Substitutions in a minibinder against an anti-sigma factor antagonist

The target was an anti-sigma factor antagonist from Streptomycetaceae.

Target sequence: MAPLAVEVRRTPSNAAVCTLSGDLDIETLEPAREALDHLLAQRPPALVVDLGRVDFCDSSGLNLLLQTRMAAAEADLPFHLAALSGPVRHLLELTGAKAVFTIHDTVDAALPADR

Starting binder sequence: EERRRRRERELRELQRWKRGLEERLAALRREAEEGGYDKAEVMRAIDMFEQLLRMLDVLIEEIEEKIRRD

Co-folded model of the target and the binder:
Amino acid sequence: MAPLAVEVRRTPSNAAVCTLSGDLDIETLEPAREALDHLLAQRPPALVVDLGRVDFCDSSGLNLLLQTRMAAAEADLPFHLAALSGPVRHLLELTGAKAVFTIHDTVDAALPADR
Amino acid sequence: EERRRRRERELRELQRWKRGLEERLAALRREAEEGGYDKAEVMRAIDMFEQLLRMLDVLIEEIEEKIRRD
């Protein structure tokens, strides 16, 4: 039983930020899938996934991120990953998936500037 | 037309990633055949790459179909 915490917020510019904490795998990912699907349906100006507190991610977790990216692309919705933890960074590097995501060092760097 | 160009760019990115996965998978299979301390770990990596390739095949087909309909 490796729980996953999902926190969602909207920024002052109305961007959606989804923060995942814990393990992102086949047994834990459904709350994240539900949250991301709901956020996509709201069509925010940007969707950012904060992965800084993800302790473990397997191929199912990666598949969820990729599916969300593709859905966002079809909706012309900017989709960003931010603050990769070591385990997530290693998975993206191992698989080469880093090339297909827009990745930022911090959530703030992923947000539209009000300037 | 801008949507078509975006989809074509996405298709090229996914196809490039797919080729990279295929090359790495071939290398992993050779490692598994040669044996070693972590054969079980190599087999798990092989399984992960095969799952990703199946996912990519589906996504690529979906994008190609949308381009054909446009």

All structures and binding outcomes here were predicted by computation, and none was measured.

The first candidate carried E62Q, and predicted affinity held. Neither glutamate nor glutamine at this position in the binder's second helix made steady contact with the target, so the charge probably mattered little. The parent sequence, meaning the best design so far, stayed unchanged.

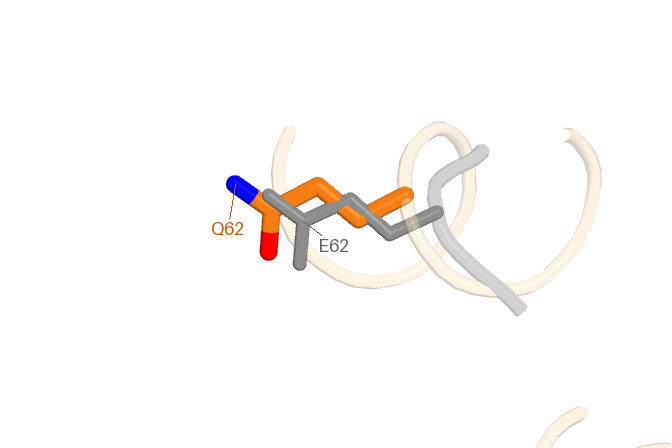
The E62Q site, with no target residue near enough to draw; close-ups show the old side chain in gray, the new one in orange and target residues in blue. In every panel, a dashed line is a polar contact in that particular model; some don't hold up in repeat predictions, and the text doesn't count them.

The candidate with R6M, F49I and L56R was predicted to associate less readily than the parent sequence. In the parent, Arg6 had bonded to the target's Asp76 and Ala73 backbone, Phe49 had rested on target Leu94 and Thr95, and Leu56 had grazed target Leu66. The candidate could not be placed reliably on the target, and no single substitution could be blamed.

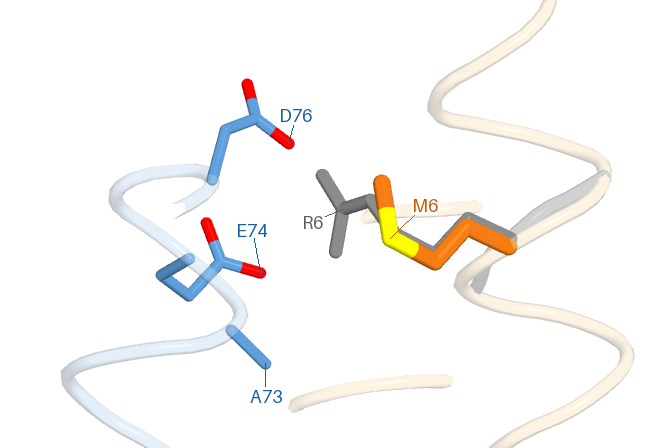
R6M, overlaid on the parent's pose, with target Ala73, Glu74 and Asp76.

When R6Q was tried, modelled binding held steady. Arg6, in the binder's first helix, gave up its salt bridge to target Asp76 and its hydrogen bond to the Ala73 backbone, while glutamine only brushed Ala73. Those polar contacts therefore seemed dispensable. The substitution was not kept.

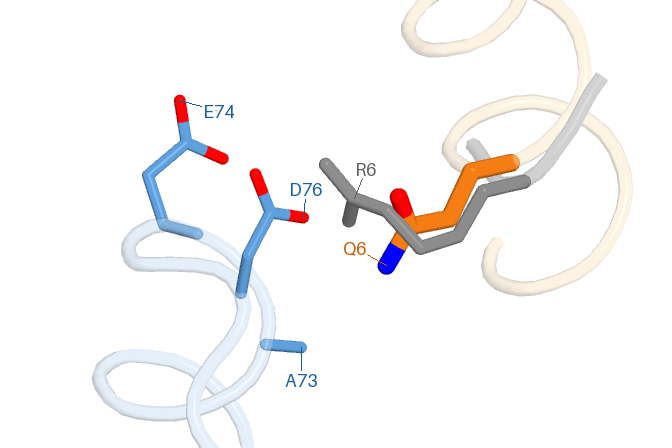
R6Q beside target Ala73, Glu74 and Asp76.

The L59W candidate was compared with the parent sequence, and its predicted binding was equivalent. Leu59, in the binder's second helix, had lain against target Leu66 and Met70. Tryptophan kept both, reached Gln67 and hydrogen-bonded to Asn63. Elsewhere, binder Leu52 gained target Ser59, while binder Met48 lost Ser59 and Thr95. Gains and losses may have cancelled, and leucine stayed.

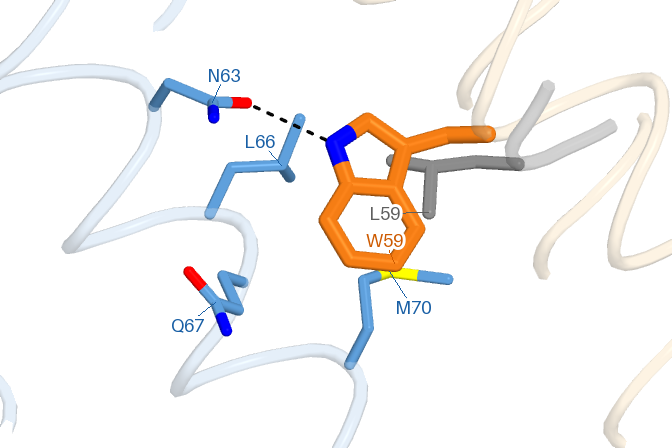
L59W among target Asn63, Leu66, Gln67 and Met70.

As a result of L21E, predicted affinity decreased. Leu21, in the binder's first helix, had packed against target Thr95, and the glutamate candidate had no dependable placement. A likely reason was the cost of stripping water from a charged group where a nonpolar side chain had fitted.

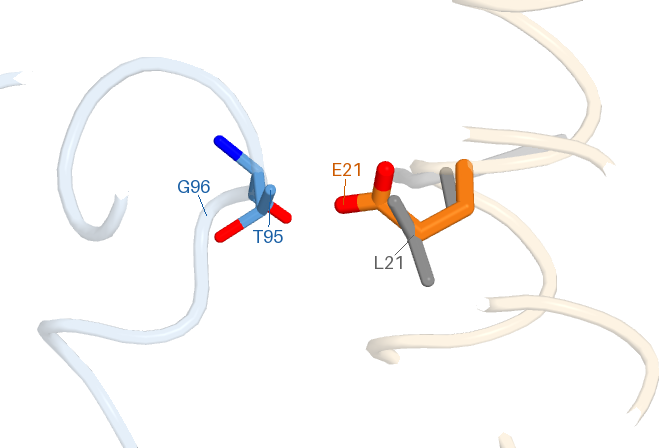
L21E near target Thr95 and Gly96.

With Q51T, the binder was expected to associate as readily as the parent sequence. Both glutamine and threonine at this second-helix position only skimmed target Ser59, so little changed and the parent was retained.

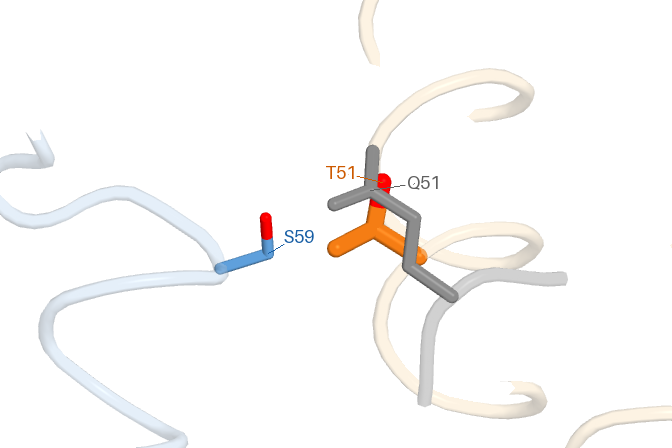
Q51T beside target Ser59.

E10R was tried next, and modelled binding dropped. Glu10, in the binder's first helix, had formed a salt bridge with target Arg69. Arginine instead paired with target Glu74 and lay against Met70 and Ala73, while binder Lys66 lost its own bridge to Glu74 and binder Met48 lost target Thr95. The new contacts apparently did not repay the loss of a complementary charge near Arg69.

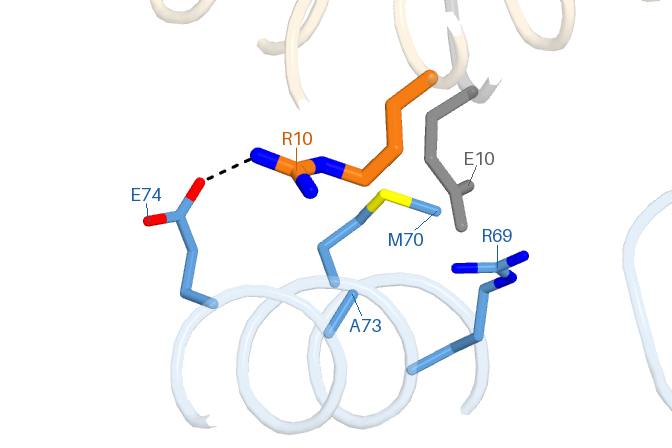
E10R with target Arg69, Met70, Ala73 and Glu74.

Set against the parent sequence, L59M was judged equivalent in predicted binding. Methionine kept target Leu66 but traded Met70 for Gln67. Binder Glu10 picked up Met70, and binder Met48 and Leu52 changed contacts as they had with L59W. Position 59 thus seemed to tolerate several sizeable nonpolar side chains, and leucine again stayed.

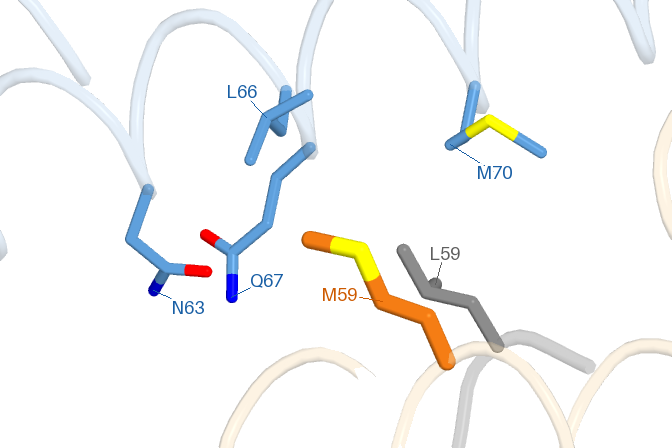
L59M among target Asn63, Leu66, Gln67 and Met70.

With L56F and L59V together, computed affinity decreased. In the parent's second helix, Leu56 had only grazed target Leu66, while Leu59 had covered Leu66 and Met70. No reliable complex emerged. Phenylalanine may have crowded the interface, or the shorter valine may have fallen short of the target, but neither was tested alone.

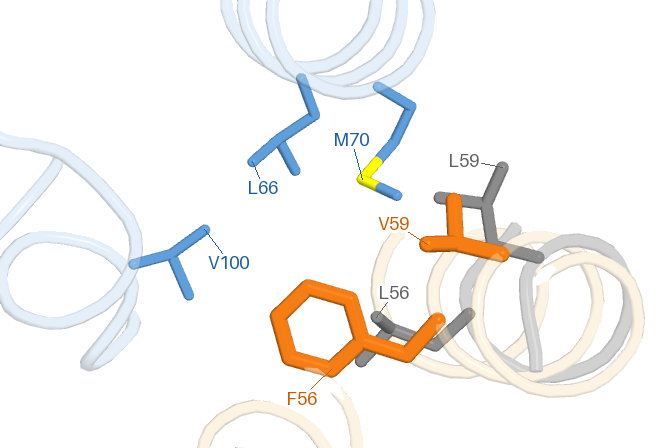
L56F and L59V with target Leu66, Met70 and Val100.

The Q51D candidate was predicted to associate more readily than the parent sequence. Where glutamine had scarcely reached target Ser59, aspartate formed a hydrogen bond, although binder Met48 lost target Thr95. A carboxylate is a good acceptor for a serine hydroxyl, which could explain why aspartate helped where neutral threonine had not. This candidate became the parent sequence.

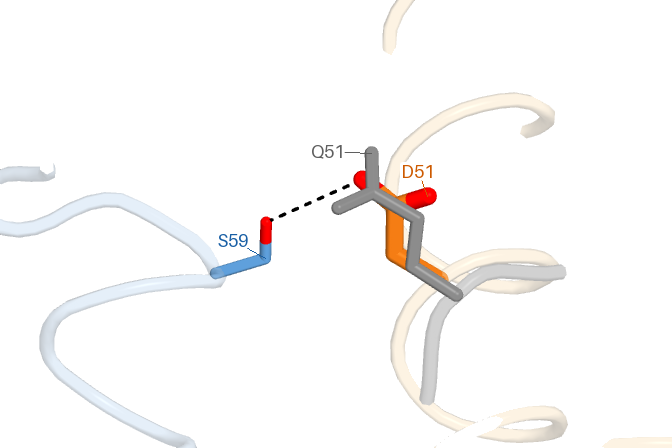
Q51D beside target Ser59.

When W17L and A45D were tried together, modelled binding rose. Trp17, in the binder's first helix, had contacted target Leu66, Gly96, Ala97 and Val100 and hydrogen-bonded to the Thr95 backbone. Leucine kept only the nonpolar contacts with Leu66, Ala97 and Val100. In the second helix, Ala45 had made no steady contact, and aspartate lightly touched target Leu94. Binder Met55 gained target Ser59 and Ser60, while binder Asp51 lost its hydrogen bond. The helices may have settled differently, though neither substitution could be credited alone. Both were carried forward.

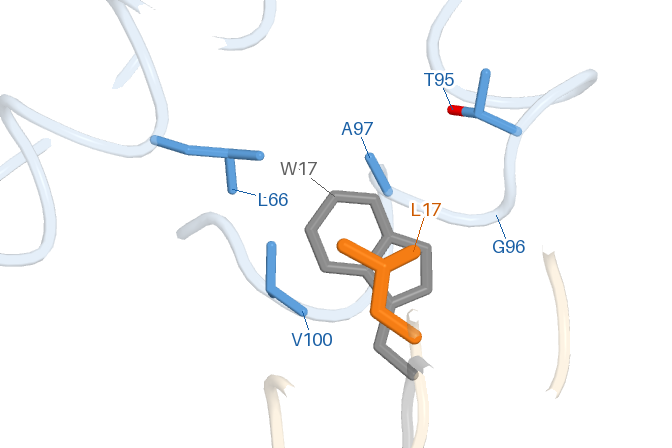
W17L with target Leu66, Thr95, Gly96, Ala97 and Val100.

M55Q was compared with this new parent sequence, and its predicted binding was worse. Met55, in the binder's second helix, had stretched across target Ser59, Ser60 and Asn63. Glutamine kept only Asn63, adding a hydrogen bond to it. Binder Asp51 regained its bond to Ser59 and binder Met48 regained target Thr95, so methionine's broad packing was apparently worth more than these gains together.

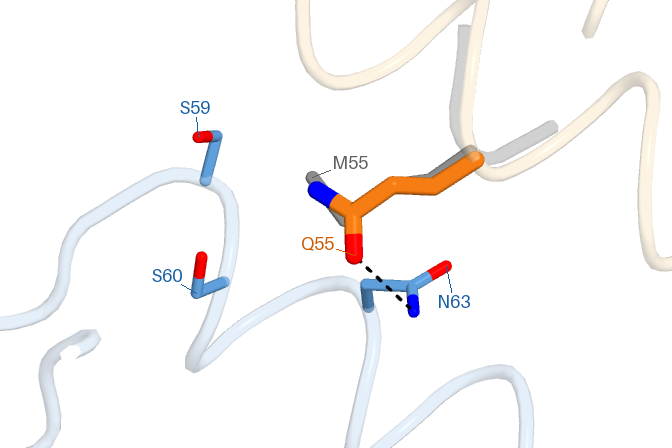
M55Q with target Ser59, Ser60 and Asn63.

After R29K, G36K and K66M, predicted affinity held. Binder positions 29, in the first helix, and 36, in the loop, had no steady target contact before or after. At second-helix position 66, lysine and methionine alike just brushed target Glu74. These peripheral substitutions were not kept.

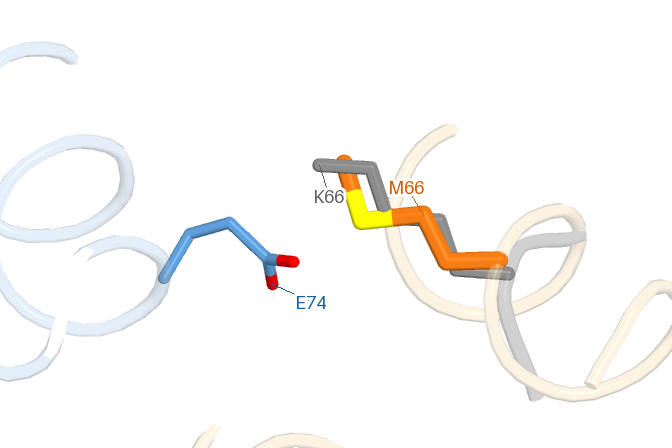
K66M near target Glu74.

The candidate with E10Y, L17K and L52I was predicted to associate far less readily than the parent sequence. Binder Glu10 had paired with target Arg69, binder Leu17 had sat on target Leu66, Ala97 and Val100, and binder Leu52 had rested on target Ser59, Leu62 and Thr95. No trustworthy placement remained. Losing the salt bridge, putting a charge on a nonpolar patch and altering side-chain branching could each have contributed.

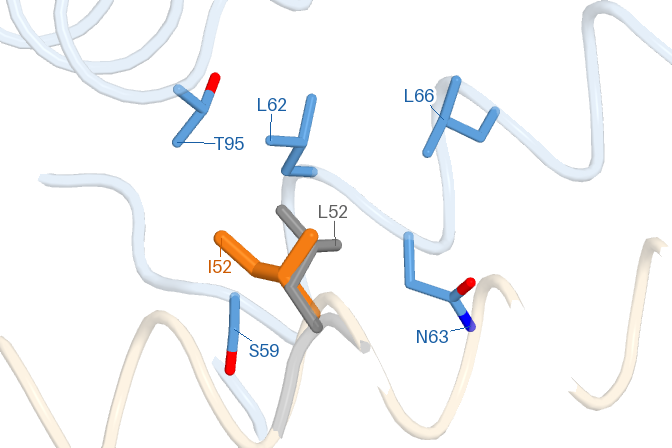
L52I, overlaid on the parent's pose, with target Ser59, Leu62, Asn63, Leu66 and Thr95.

R7H and F49W were tried together, and modelled binding dropped sharply. Arg7, in the binder's first helix, had formed a salt bridge with target Glu74, and Phe49, in the second, had lain on target Leu94 and Thr95. The candidate's position on the target was uncertain. Histidine, shorter and mostly neutral, may have failed to keep the bridge, or tryptophan may have been too bulky.

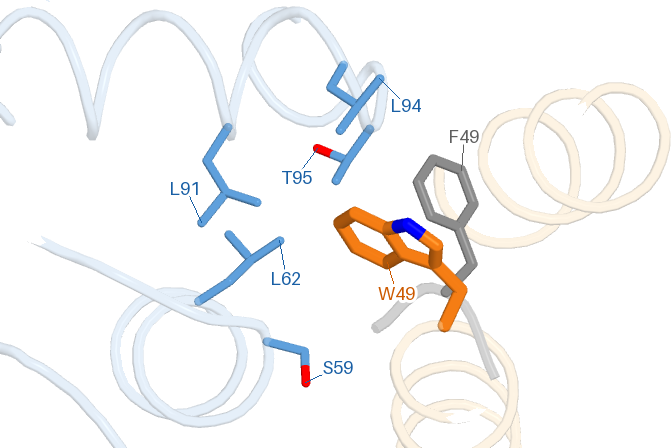
F49W with target Ser59, Leu62, Leu91, Leu94 and Thr95.

Against the parent sequence, the R7L, L14V and L17A candidate was judged far worse in predicted binding. It removed the binder charge that had paired with target Glu74 and shortened two first-helix leucines, including the one covering target Leu66, Ala97 and Val100. With no reliable complex to inspect, lost charge pairing and underfilled packing remained plausible but inseparable explanations.

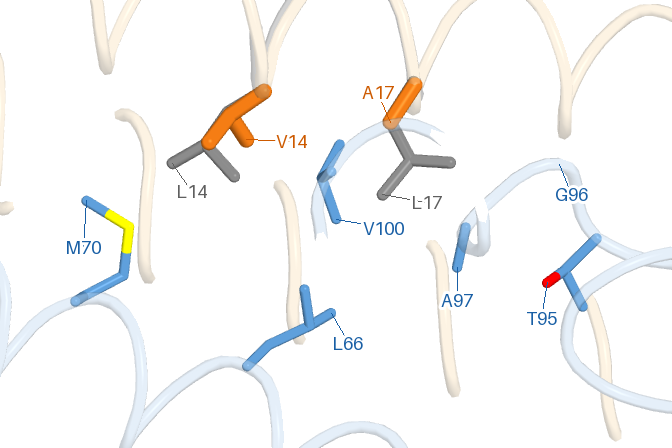
L14V and L17A, overlaid on the parent's pose, with target Leu66, Met70, Thr95, Gly96, Ala97 and Val100.

As a result of R6V, L56V and K66M, predicted affinity increased. Binder Arg6 had hydrogen-bonded to the backbone of target Ala73 and Glu74, whereas valine packed against Ala73. Binder Val56 lightly touched target Leu66, where leucine had by then made no steady contact, and binder Met66 grazed target Met70 as well as Glu74. Binder Met48 exchanged target Ser59 for Thr95. A small nonpolar side chain may have suited Ala73, but no substitution was isolated, and all three were kept.

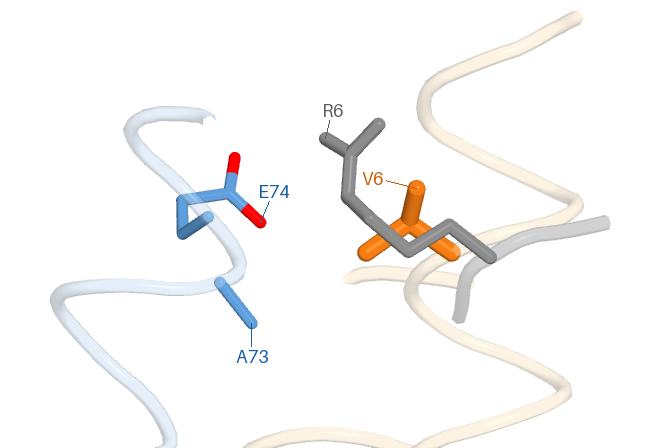
R6V beside target Ala73 and Glu74.

That candidate was the best overall, carrying R6V, W17L, A45D, Q51D, L56V and K66M. Its interface was modelled confidently, and its predicted binding was far better than that of the starting design.

Final binder sequence: EERRRVRERELRELQRLKRGLEERLAALRREAEEGGYDKAEVMRDIDMFEDLLRMVDVLIEEIEEMIRRD

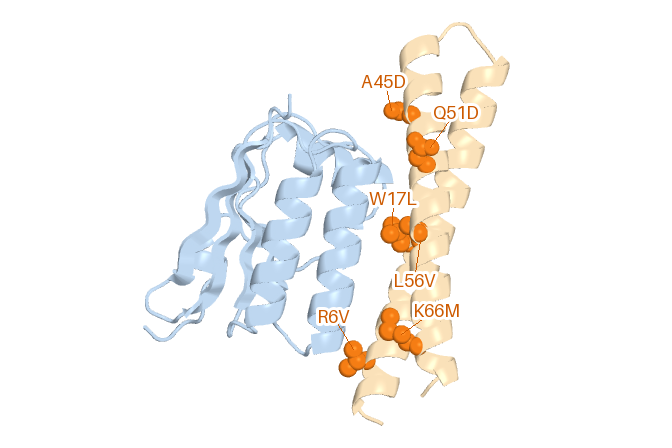
The final complex, with the target in pale blue, the binder in pale orange and side chains that differ from the start as orange spheres.

The predictions favored a largely nonpolar face across both binder helices. Binder Leu17 and Leu59 covered the region around target Leu66, binder Leu21, Met48, Phe49 and Leu52 gathered around target Thr95, and binder Met55 spanned target Ser59, Ser60 and Asn63. Complementary charges flanked this face, with binder Glu10 meeting target Arg69 and binder Arg3 and Arg7 meeting target Glu74, while binder Arg24 bonded to the backbone of target Leu94. Binder position 59 accepted leucine, methionine or tryptophan, and position 6 needed no charge. Aspartate was favored at 51, although its hydrogen bond did not persist.

The predictions argued against a negative charge at binder position 21, a reversed charge at 10 and glutamine at 55. Less certainly, because these came in combinations, they also disfavored losing Arg7 or Phe49, putting lysine or alanine at 17, and shortening Leu59.